# Reading a binding site on L-2-amino-thiazoline-4-carboxylic acid hydrolase

A surface that mixes exposed hydrophobic side chains with charged ones sets a binder two tasks at once. It has to shield the nonpolar groups from water while giving the nearby charges either a partner or room to stay solvated. The site considered here, on L-2-amino-thiazoline-4-carboxylic acid hydrolase from Spirochaetota, is of this kind, and the sequence shown may be just one domain of the protein. None of these binders has been made or assayed, so the structures and the effects on binding are all computed.

Target sequence: MNEQNETRTLQLFYAGLMVDAAANFEHFGVAQQVREKKAREQAVAAPAQLAQLGIRSPRELFERFSGIFGCARWELAELEGGVVQAETRSCLACAIAKKRGGGKPCELYCINPFRGLAQALNPARELEVQETLWEGGRCLFRLS

Starting design, an 82-residue minibinder: GKITLEEFKEAVEKLKKKLEENEEGEFDLDVYIDAYDQAQDLLQEVDDEEQEEVRKVFDEFMDKFDDIFFKFQNGKSAAESN

A model of the two together, with the target as the first chain:
């Protein structure tokens, strides 16, 4: 197995692990508490994570996560006012979670991490979730 | 590179068959992972405005993909205790 396929294999197992975790949090009734705790911890950790990952802009945020996690292939557009729009028509974690009947994984390790990192770049930035694959045909995020 | 809905359906069905053959034969993880990447590429290239049918076709591929992954993830096979 070459290094590219090892990375893709790790990305697959990572998605599976996060889906399994989210399902267990829902099953035992602690999902909201975990989401809140992790969001607080993410806010503290985000500045160091930006530095370690080399993320210096909203565009780099989505591009870096595509390369590292591989769940989604974010297509980016720049809108008026410097707003970055990110769209994907597929997400490995969402597909697995919906198939297996597990809990929604999106806030635990996509939306809230993106929001935390975006706010660490600039506290005035807001991540707006327009649509998700959980309920619709795509994930569509806007970061102002 | 745009493709039509018909081309998309045919290509994804071929990838689904590749998953099935790979699972039944001597399993090759590279073939398995590459099939997912190719399905994602096709999804990005399909030009058809009939999004419901595109979604249905892709989801059927992902159903098979995850059936295989579930076995890997949980270590399930017809494992025997001897």
């Amino acid at each position: 197995m070459n290094e590219q396929n090892e990375t893709r294999t790790l990305q697959l197992f990572y998605a599976g692990l996060m889906v399994d975790a989210a399902a267990n949090f829902e099953h035992f009734g602690v999902a909201q508490q975990v989401r809140e705790k992790k969001a607080r911890e993410q806010a503290v950790a985000a500045p160091a994570q930006l530095a370690q990952l080399g993320i210096r802009s909203p565009r780099e945020l989505f591009e870096r996560f595509s390369g590292i996690f591989g769940c989604a292939r974010w297509e980016l557009a720049e809108l008026e006012g410097g707003v970055v729009q990110a769209e994907t028509r597929s997400c490995l974690a969402c597909a697995i979670a919906k198939k297996r009947g597990g809990g929604k994984p999106c806030e635990l390790y996509c939306i809230n991490p993106f929001r935390g990192l975006a706010q660490a770049l600039n506290p005035a930035r807001e991540l707006e979730v327009q649509e998700t694959l959980w309920e619709g045909g795509r994930c569509l995020f806007r970061l102002s | 590179g745009k493709i039509t809905l018909e081309e998309f359906k045919e290509a994804v069905e071929k990838l689904k068959k590749k998953l099935e053959e790979n699972e039944e034969g001597e399993f090759d993880l590279d073939v398995y992972i590459d099939a997912y990447d190719q399905a994602q590429d096709l999804l990005q290239e399909v030009d058809d405005e009939e999004q419901e049918e595109v979604r249905k076709v892709f989801d059927e591929f992902m159903d098979k993909f995850d059936d295989i992954f579930f076995k890997f993830q949980n270590g399930k096979s017809a494992a025997e205790s001897n």

The binder presents its second and third helices to the target. Helix 2 runs from the target's amino-terminal helix, at Arg8 and Leu12, past Arg73 to the loop holding Arg89 and Ser90. Helix 3 returns from that loop along the target's Ala95, Ile96, Lys99 and Arg100 and reaches Phe13. Each trial makes one mutation in the incumbent, the best design up to that point, and is judged against it.

## The Arg89 loop and the helical face

Trial 1 changes the binder's Leu43 to Ile, which is predicted to be harmless but no improvement. Leucine rests against the target's Arg89 and Ser90 and has a backbone hydrogen bond with Arg89, whereas isoleucine keeps only the packing with Arg89. Elsewhere, the binder's Asp48 gains a salt bridge to that arginine while some backbone hydrogen bonds disappear. The changes seem to cancel, and the starting design remains the incumbent.

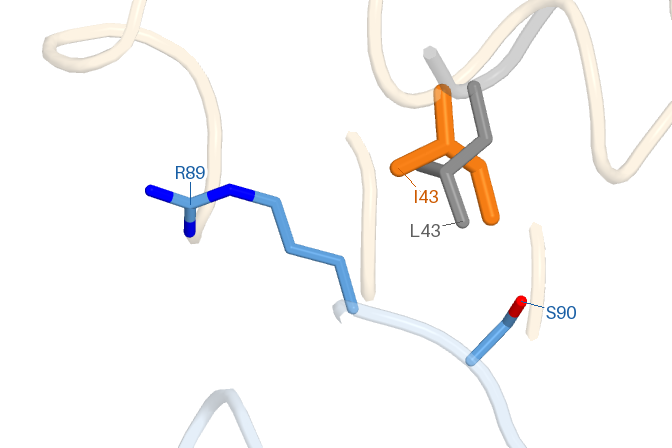
Leu43 to Ile beside the target's Arg89 and Ser90, with the old side chain in gray, the new one in orange and target residues in blue. The close-ups each come from a single predicted structure, whose polar contacts are dashed; the description keeps to bonds found in a majority of the models.

In trial 2, the binder's Asp66 becomes Tyr, and the calculation disfavors it. The aspartate lies against the target's Ile96 and Lys99 and forms a salt bridge with Arg100. Tyrosine extends the packing to Ala95 but cannot supply the charge, and the binder's Met62 loses its own contact with Ala95. A new salt bridge from the binder's Asp63 to Lys99 apparently does not make up for these losses. Asp66 stays.

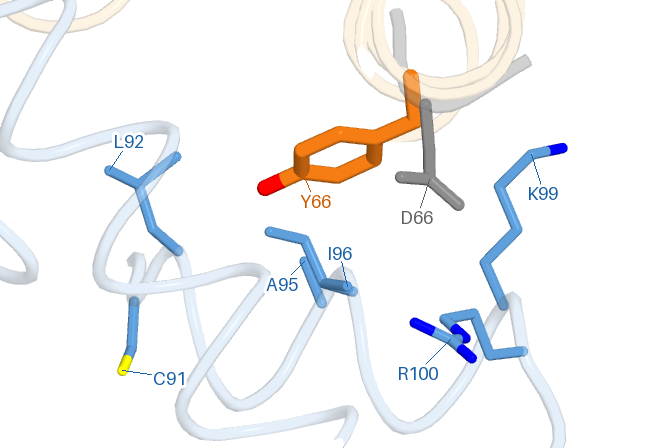
Asp66 to Tyr, with the target's Leu92, Ala95, Ile96, Lys99 and Arg100.

Trial 3, Phe69 to Met on helix 3, is computed to be unfavorable. The phenyl ring sits among the target's Leu12, Phe13, Gly16 and Ile96, bridging two helices where the glycine's lack of a side chain leaves room. Methionine touches only Ile96. Hydrophobicity alone therefore seems insufficient, and a flexible chain is probably a poor substitute for a broad, flat ring.

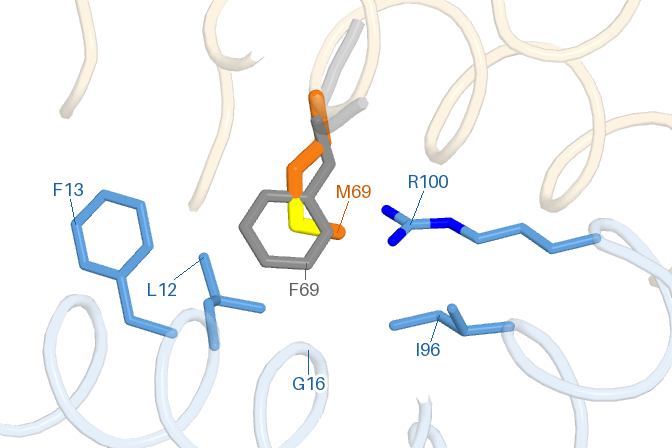
Phe69 to Met, among the target's Leu12, Phe13, Gly16, Ile96 and Arg100.

Trial 4 takes the same Phe69 to Trp, and the calculation strongly disfavors the mutation. The indole still meets the target's Leu12 and Phe13 but no longer reaches Gly16 or Ile96. The binder's Gln73 also gives up its hydrogen bond to Arg100 and leans on Phe13 instead. The larger ring likely cannot settle into the hollow that phenylalanine occupies, and the incumbent is unchanged.

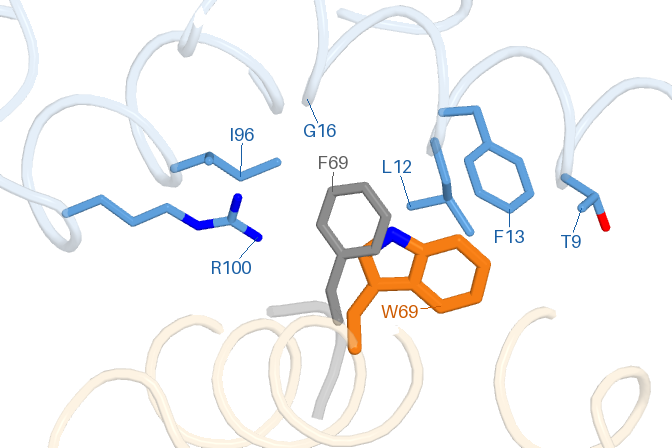
Phe69 to Trp, with the target's Thr9, Leu12, Phe13, Gly16, Ile96 and Arg100.

## Around Arg89, Gly16 and Arg100

Trial 5 replaces the binder's Val46 with Ser, a change predicted to be very harmful. The valine, in the loop between helices 2 and 3, only grazes the target's Arg89, and the serine variant cannot be placed reliably on the target. So small a contact does not explain so large an effect. Valine may help organize the binder's own turn, but that is conjecture.

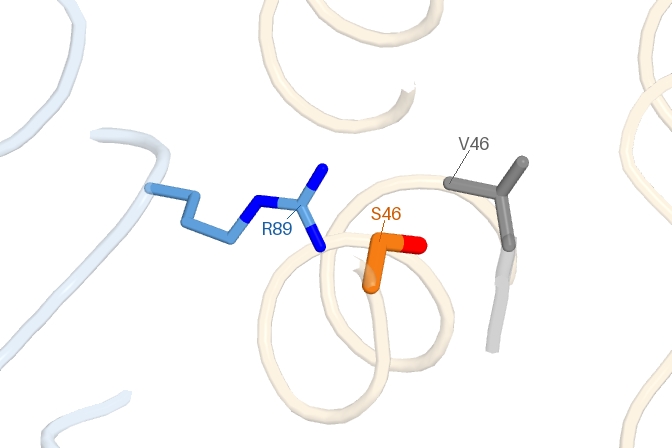
Val46 to Ser near the target's Arg89, with the variant overlaid on the earlier design's pose.

Phe69 to Asn, in trial 6, is computed to be highly unfavorable. This variant also lacks a trustworthy binding mode, so no new contacts can be assigned. A short polar amide would presumably leave the target's Leu12, Phe13 and Ile96 poorly covered while finding little to replace its hydrogen bonds to water. The incumbent keeps both Val46 and Phe69.

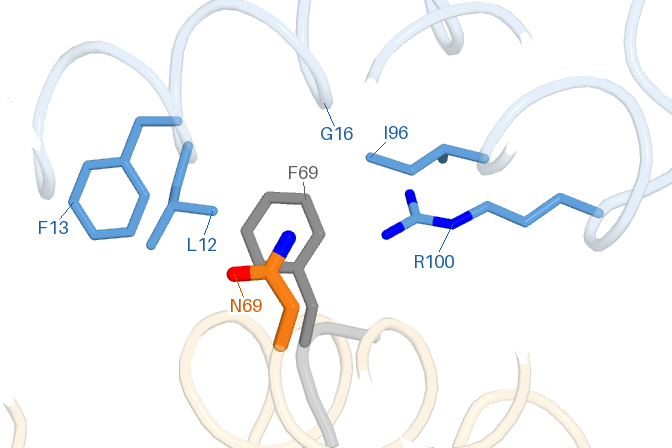
Phe69 to Asn, shown with the target's Leu12, Phe13, Gly16, Ile96 and Arg100.

Trial 7 turns the binder's Val54 into Gln, which is disfavored by the calculation. Valine makes only glancing contact with the target's Arg89, while glutamine reaches it with a hydrogen bond. However, the binder's Arg55 now lies close to the same arginine. Repulsion between the positive charges may outweigh an exposed hydrogen bond, which has to compete with water anyway. The mutation is dropped.

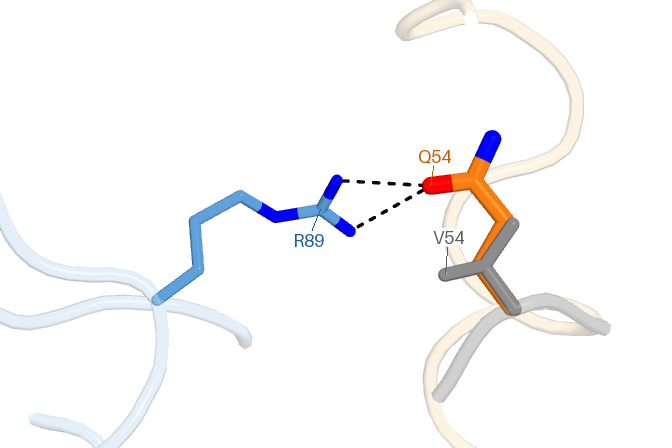
Val54 to Gln next to the target's Arg89.

For trial 8, Phe69 to Tyr, the prediction is that the mutation is harmful. Tyrosine keeps all of phenylalanine's partners, adds contact with the target's Arg100 and hydrogen-bonds to the backbone of Leu12. Nearby, the binder's Met62 leaves Ala95 and Asp63 pairs with Lys99. These contacts do not readily account for the result, though the hydroxyl may be costly to bury or may nudge the helix. Together, the substitutions at position 69 suggest that this hollow selects for size and shape as well as nonpolar character.

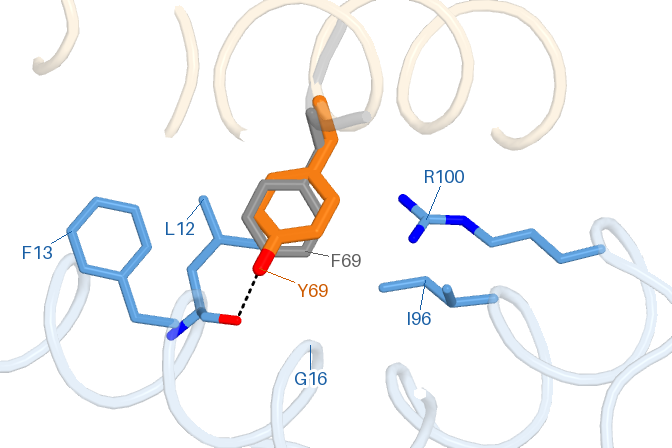
Phe69 to Tyr, surrounded by the target's Leu12, Phe13, Gly16, Ile96 and Arg100.

Trial 9 makes the neighboring mutation, Phe70 to Tyr, and the calculation is essentially neutral about it. Either ring lies against the target's Arg100, with no other change in contacts. The hydroxyl can probably remain in water here, which would explain why the same substitution is tolerated at position 70 and penalized at 69. With nothing gained, the starting design is still the incumbent.

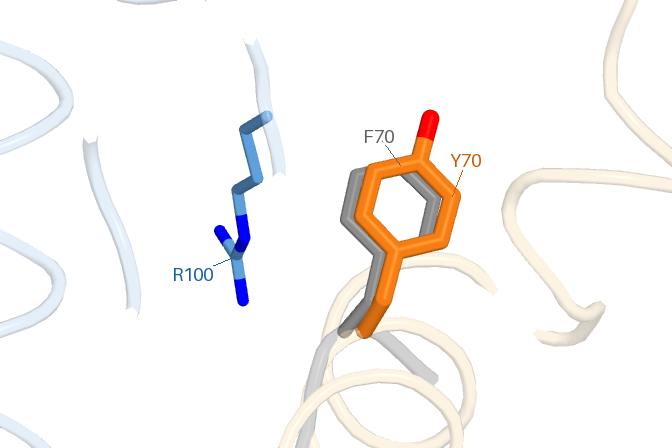
Phe70 to Tyr alongside the target's Arg100.

## The amino-terminal helix, Ala95 and the strands

In trial 10, the binder's Ile33 is changed to Phe, and this is computed to be favorable. Isoleucine contacts the target's Arg8 and Leu12, and phenylalanine keeps both while adding Thr9. The broader ring plausibly covers more of this helix, including the nonpolar stem of the arginine. Further away, the binder's Asp48 forms a salt bridge with Arg89 and Gln73 meets Phe13, while Asp37 and Gln40 lose hydrogen bonds to Arg73. The Asp48 bridge also appears in trial 1 without a net benefit, so it is unlikely to be the whole explanation. The Phe33 variant becomes the incumbent.

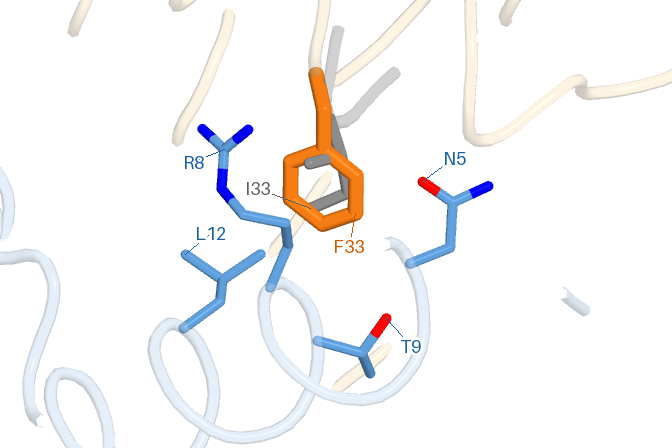
Ile33 to Phe against the target's Asn5, Arg8, Thr9 and Leu12.

Trial 11 exchanges the binder's Met62 for Ile, which is predicted to be harmful. Both side chains touch the target's Ala95, and the variant even adds contacts elsewhere, including a salt bridge from the binder's Asp66 to Lys99. The contacts leave the penalty unexplained. A beta-branched side chain may fit less comfortably here than flexible methionine, which is retained.

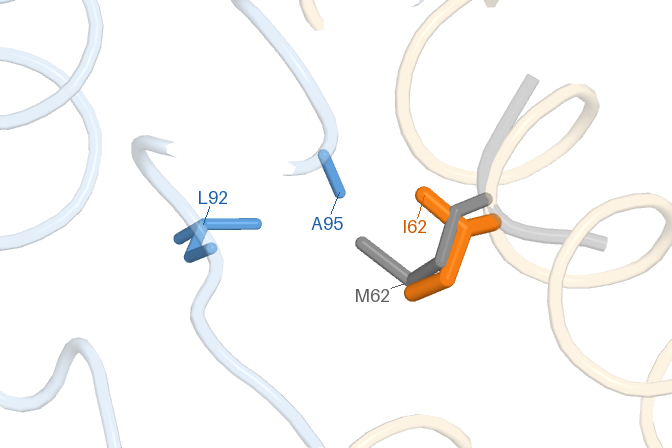
Met62 to Ile near the target's Leu92 and Ala95.

The calculation favors trial 12, Gln44 to Arg near the end of helix 2. Glutamine only brushes the target's Arg73, Glu75 and Arg89. Arginine lies along Glu75 and Arg89 and forms salt bridges with Glu75 and Glu87, both on strands. Its length and charge appear to suit this acidic spot on an otherwise largely basic site. That pairing seems to outweigh both its proximity to the positive Arg89 and the loss of the backbone hydrogen bond from the binder's Leu43. The new incumbent carries Phe33 and Arg44.

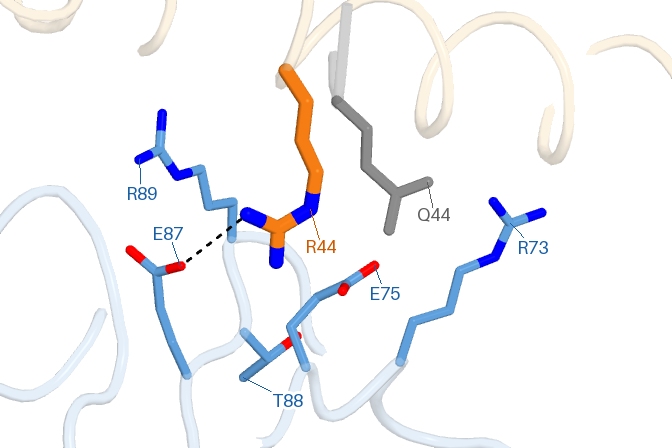
Gln44 to Arg, with the target's Arg73, Glu75, Glu87, Thr88 and Arg89.

## Along the binder's two contact helices

Trial 13, the binder's Phe72 to Lys, is strongly disfavored by the calculation. Although Phe72 touches the target's Phe13 in the starting design, it has no consistent target partner in the incumbent, and neither does the lysine. The effect looks indirect: the binder's Phe69 loses contact with Gly16 and Ile96, and the bridge from Asp48 to Arg89 disappears. Phe72 may support the helix arrangement that holds Phe69 in place, and it is kept.

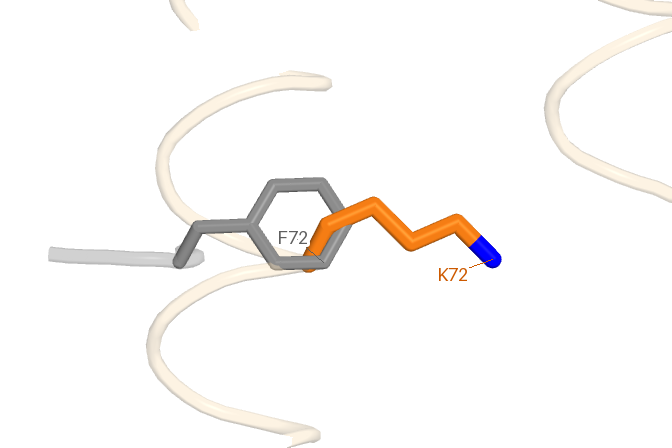
Phe72 to Lys, with no target residue near enough to be drawn.

Changing the binder's Tyr36 to Arg in trial 14 is computed to be very unfavorable. Tyrosine covers the target's Leu92, whereas arginine turns to Ser90 and hydrogen-bonds to the backbone of Gly70. The whole binder shifts: Phe33 moves onto Leu92, Leu29 leaves Met1 and Asn5 for Arg8 and Thr9, and Asp30 loses its hydrogen bond to Asn5. A charged group is probably a poor cover for this leucine, and the tyrosine may help set the register of helix 2. Tyr36 remains.

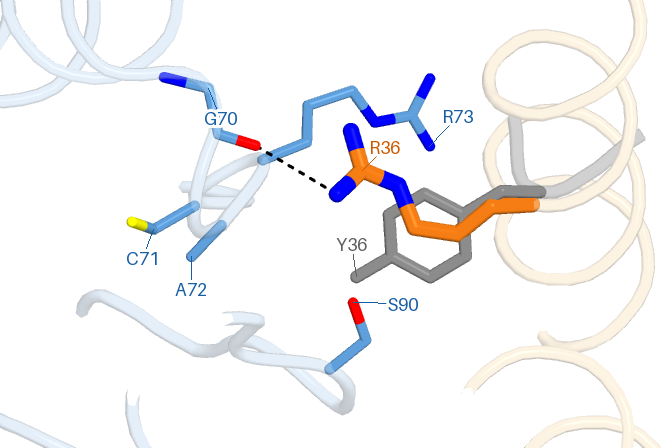
Tyr36 to Arg near the target's Gly70, Cys71, Arg73 and Ser90, with the old binder overlaid on the new pose.

Trial 15 lengthens the binder's Asp66 to Glu and is predicted to be severely harmful. Glutamate keeps the charge, reaches the target's Ala95 and hydrogen-bonds to the backbone of Ile96, but the salt bridge to Arg100 is gone. As with tyrosine at this position, the binder's Met62 loses Ala95, and here the bridge from Asp48 to Arg89 breaks as well. Both results suggest that the site needs a short side chain that delivers its carboxylate to Arg100 without crowding its neighbors. The incumbent stands.

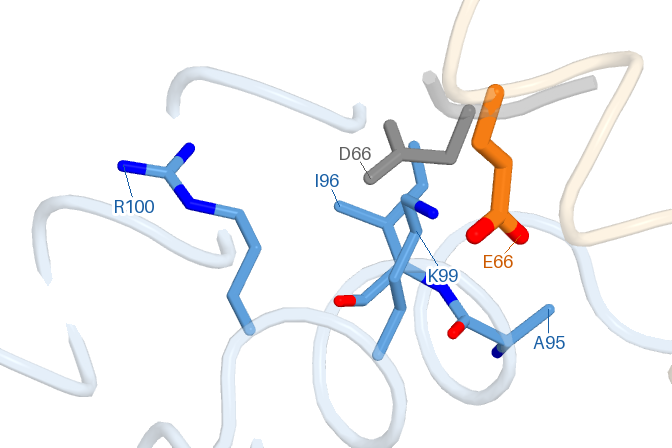
Asp66 to Glu, with the target's Ala95, Ile96, Lys99 and Arg100.

In trial 16, the binder's Phe33 becomes Pro, which the calculation heavily disfavors. Proline still touches the target's Arg8 and Leu12 but gives up Thr9. Around it, the binder's Leu29 slips from Met1 and Asn5 to Thr9, and Tyr36 takes over the contact with Leu12 from Tyr32. Proline offers less surface and cannot donate a backbone hydrogen bond, so it likely distorts helix 2. Phe33 is retained.

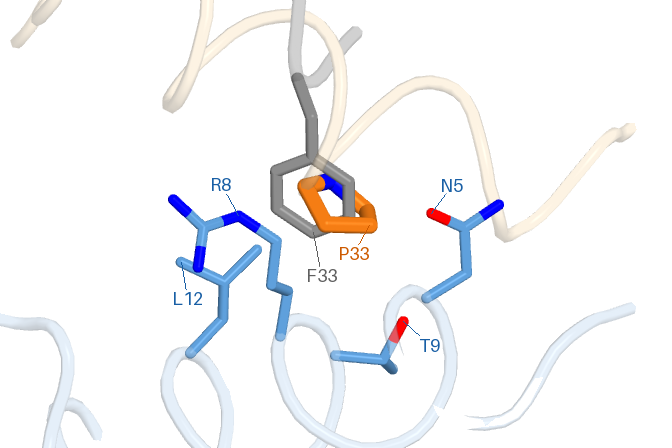
Phe33 to Pro beside the target's Asn5, Arg8, Thr9 and Leu12.

## The whole interface

The best design overall is the incumbent from trial 12, which differs from the start by Ile33 to Phe and Gln44 to Arg. The calculation favors it over the starting design by a wide margin and models its interface with confidence.

Final design: GKITLEEFKEAVEKLKKKLEENEEGEFDLDVYFDAYDQAQDLLREVDDEEQEEVRKVFDEFMDKFDDIFFKFQNGKSAAESN

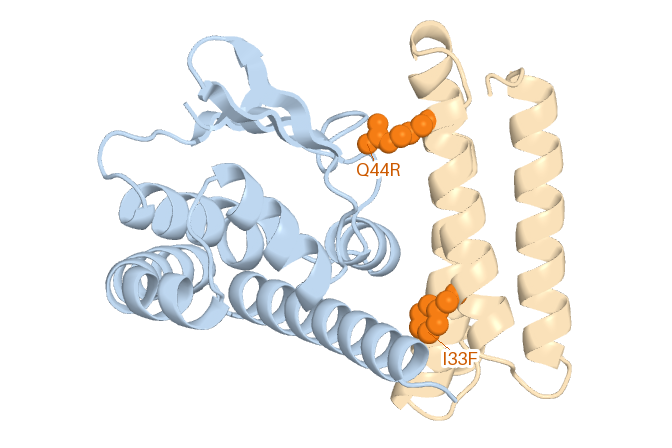
The final complex, with the target in pale blue, the binder in pale orange and the mutated side chains, Phe33 and Arg44, as orange spheres.

Across the target's nonpolar surface, the predictions favor well-fitted aromatic rings on the binder: Phe69 among Leu12, Phe13, Gly16 and Ile96, Phe33 along Arg8, Thr9 and Leu12, and Tyr36 over Leu92. Methionine is preferred to isoleucine at binder position 62, opposite Ala95. Position 70 accepts either Phe or Tyr, and position 43 either Leu or Ile.

For the charges, the predictions favor a short acid, the binder's Asp66, facing the target's Arg100, and a long base, Arg44, reaching Glu75 and Glu87. The modelled complex also pairs the binder's Asp37 with Arg8 and Arg73, Asp41 with Arg73, Asp48 with Arg89 and Asp67 with Lys99, although no trial mutates those aspartates.

The calculations argue against larger, more flexible or more polar replacements for the binder's Phe69, a longer side chain at 66, arginine at 36 and proline at 33. They also disfavor the polar substitutions tried at Val46, Val54 and Phe72, even though these residues make little or no direct contact with the target. An added hydrogen bond is not enough to make a mutation favorable here, and the predicted gains come from covering more nonpolar surface and pairing charges while the existing anchors stay in place.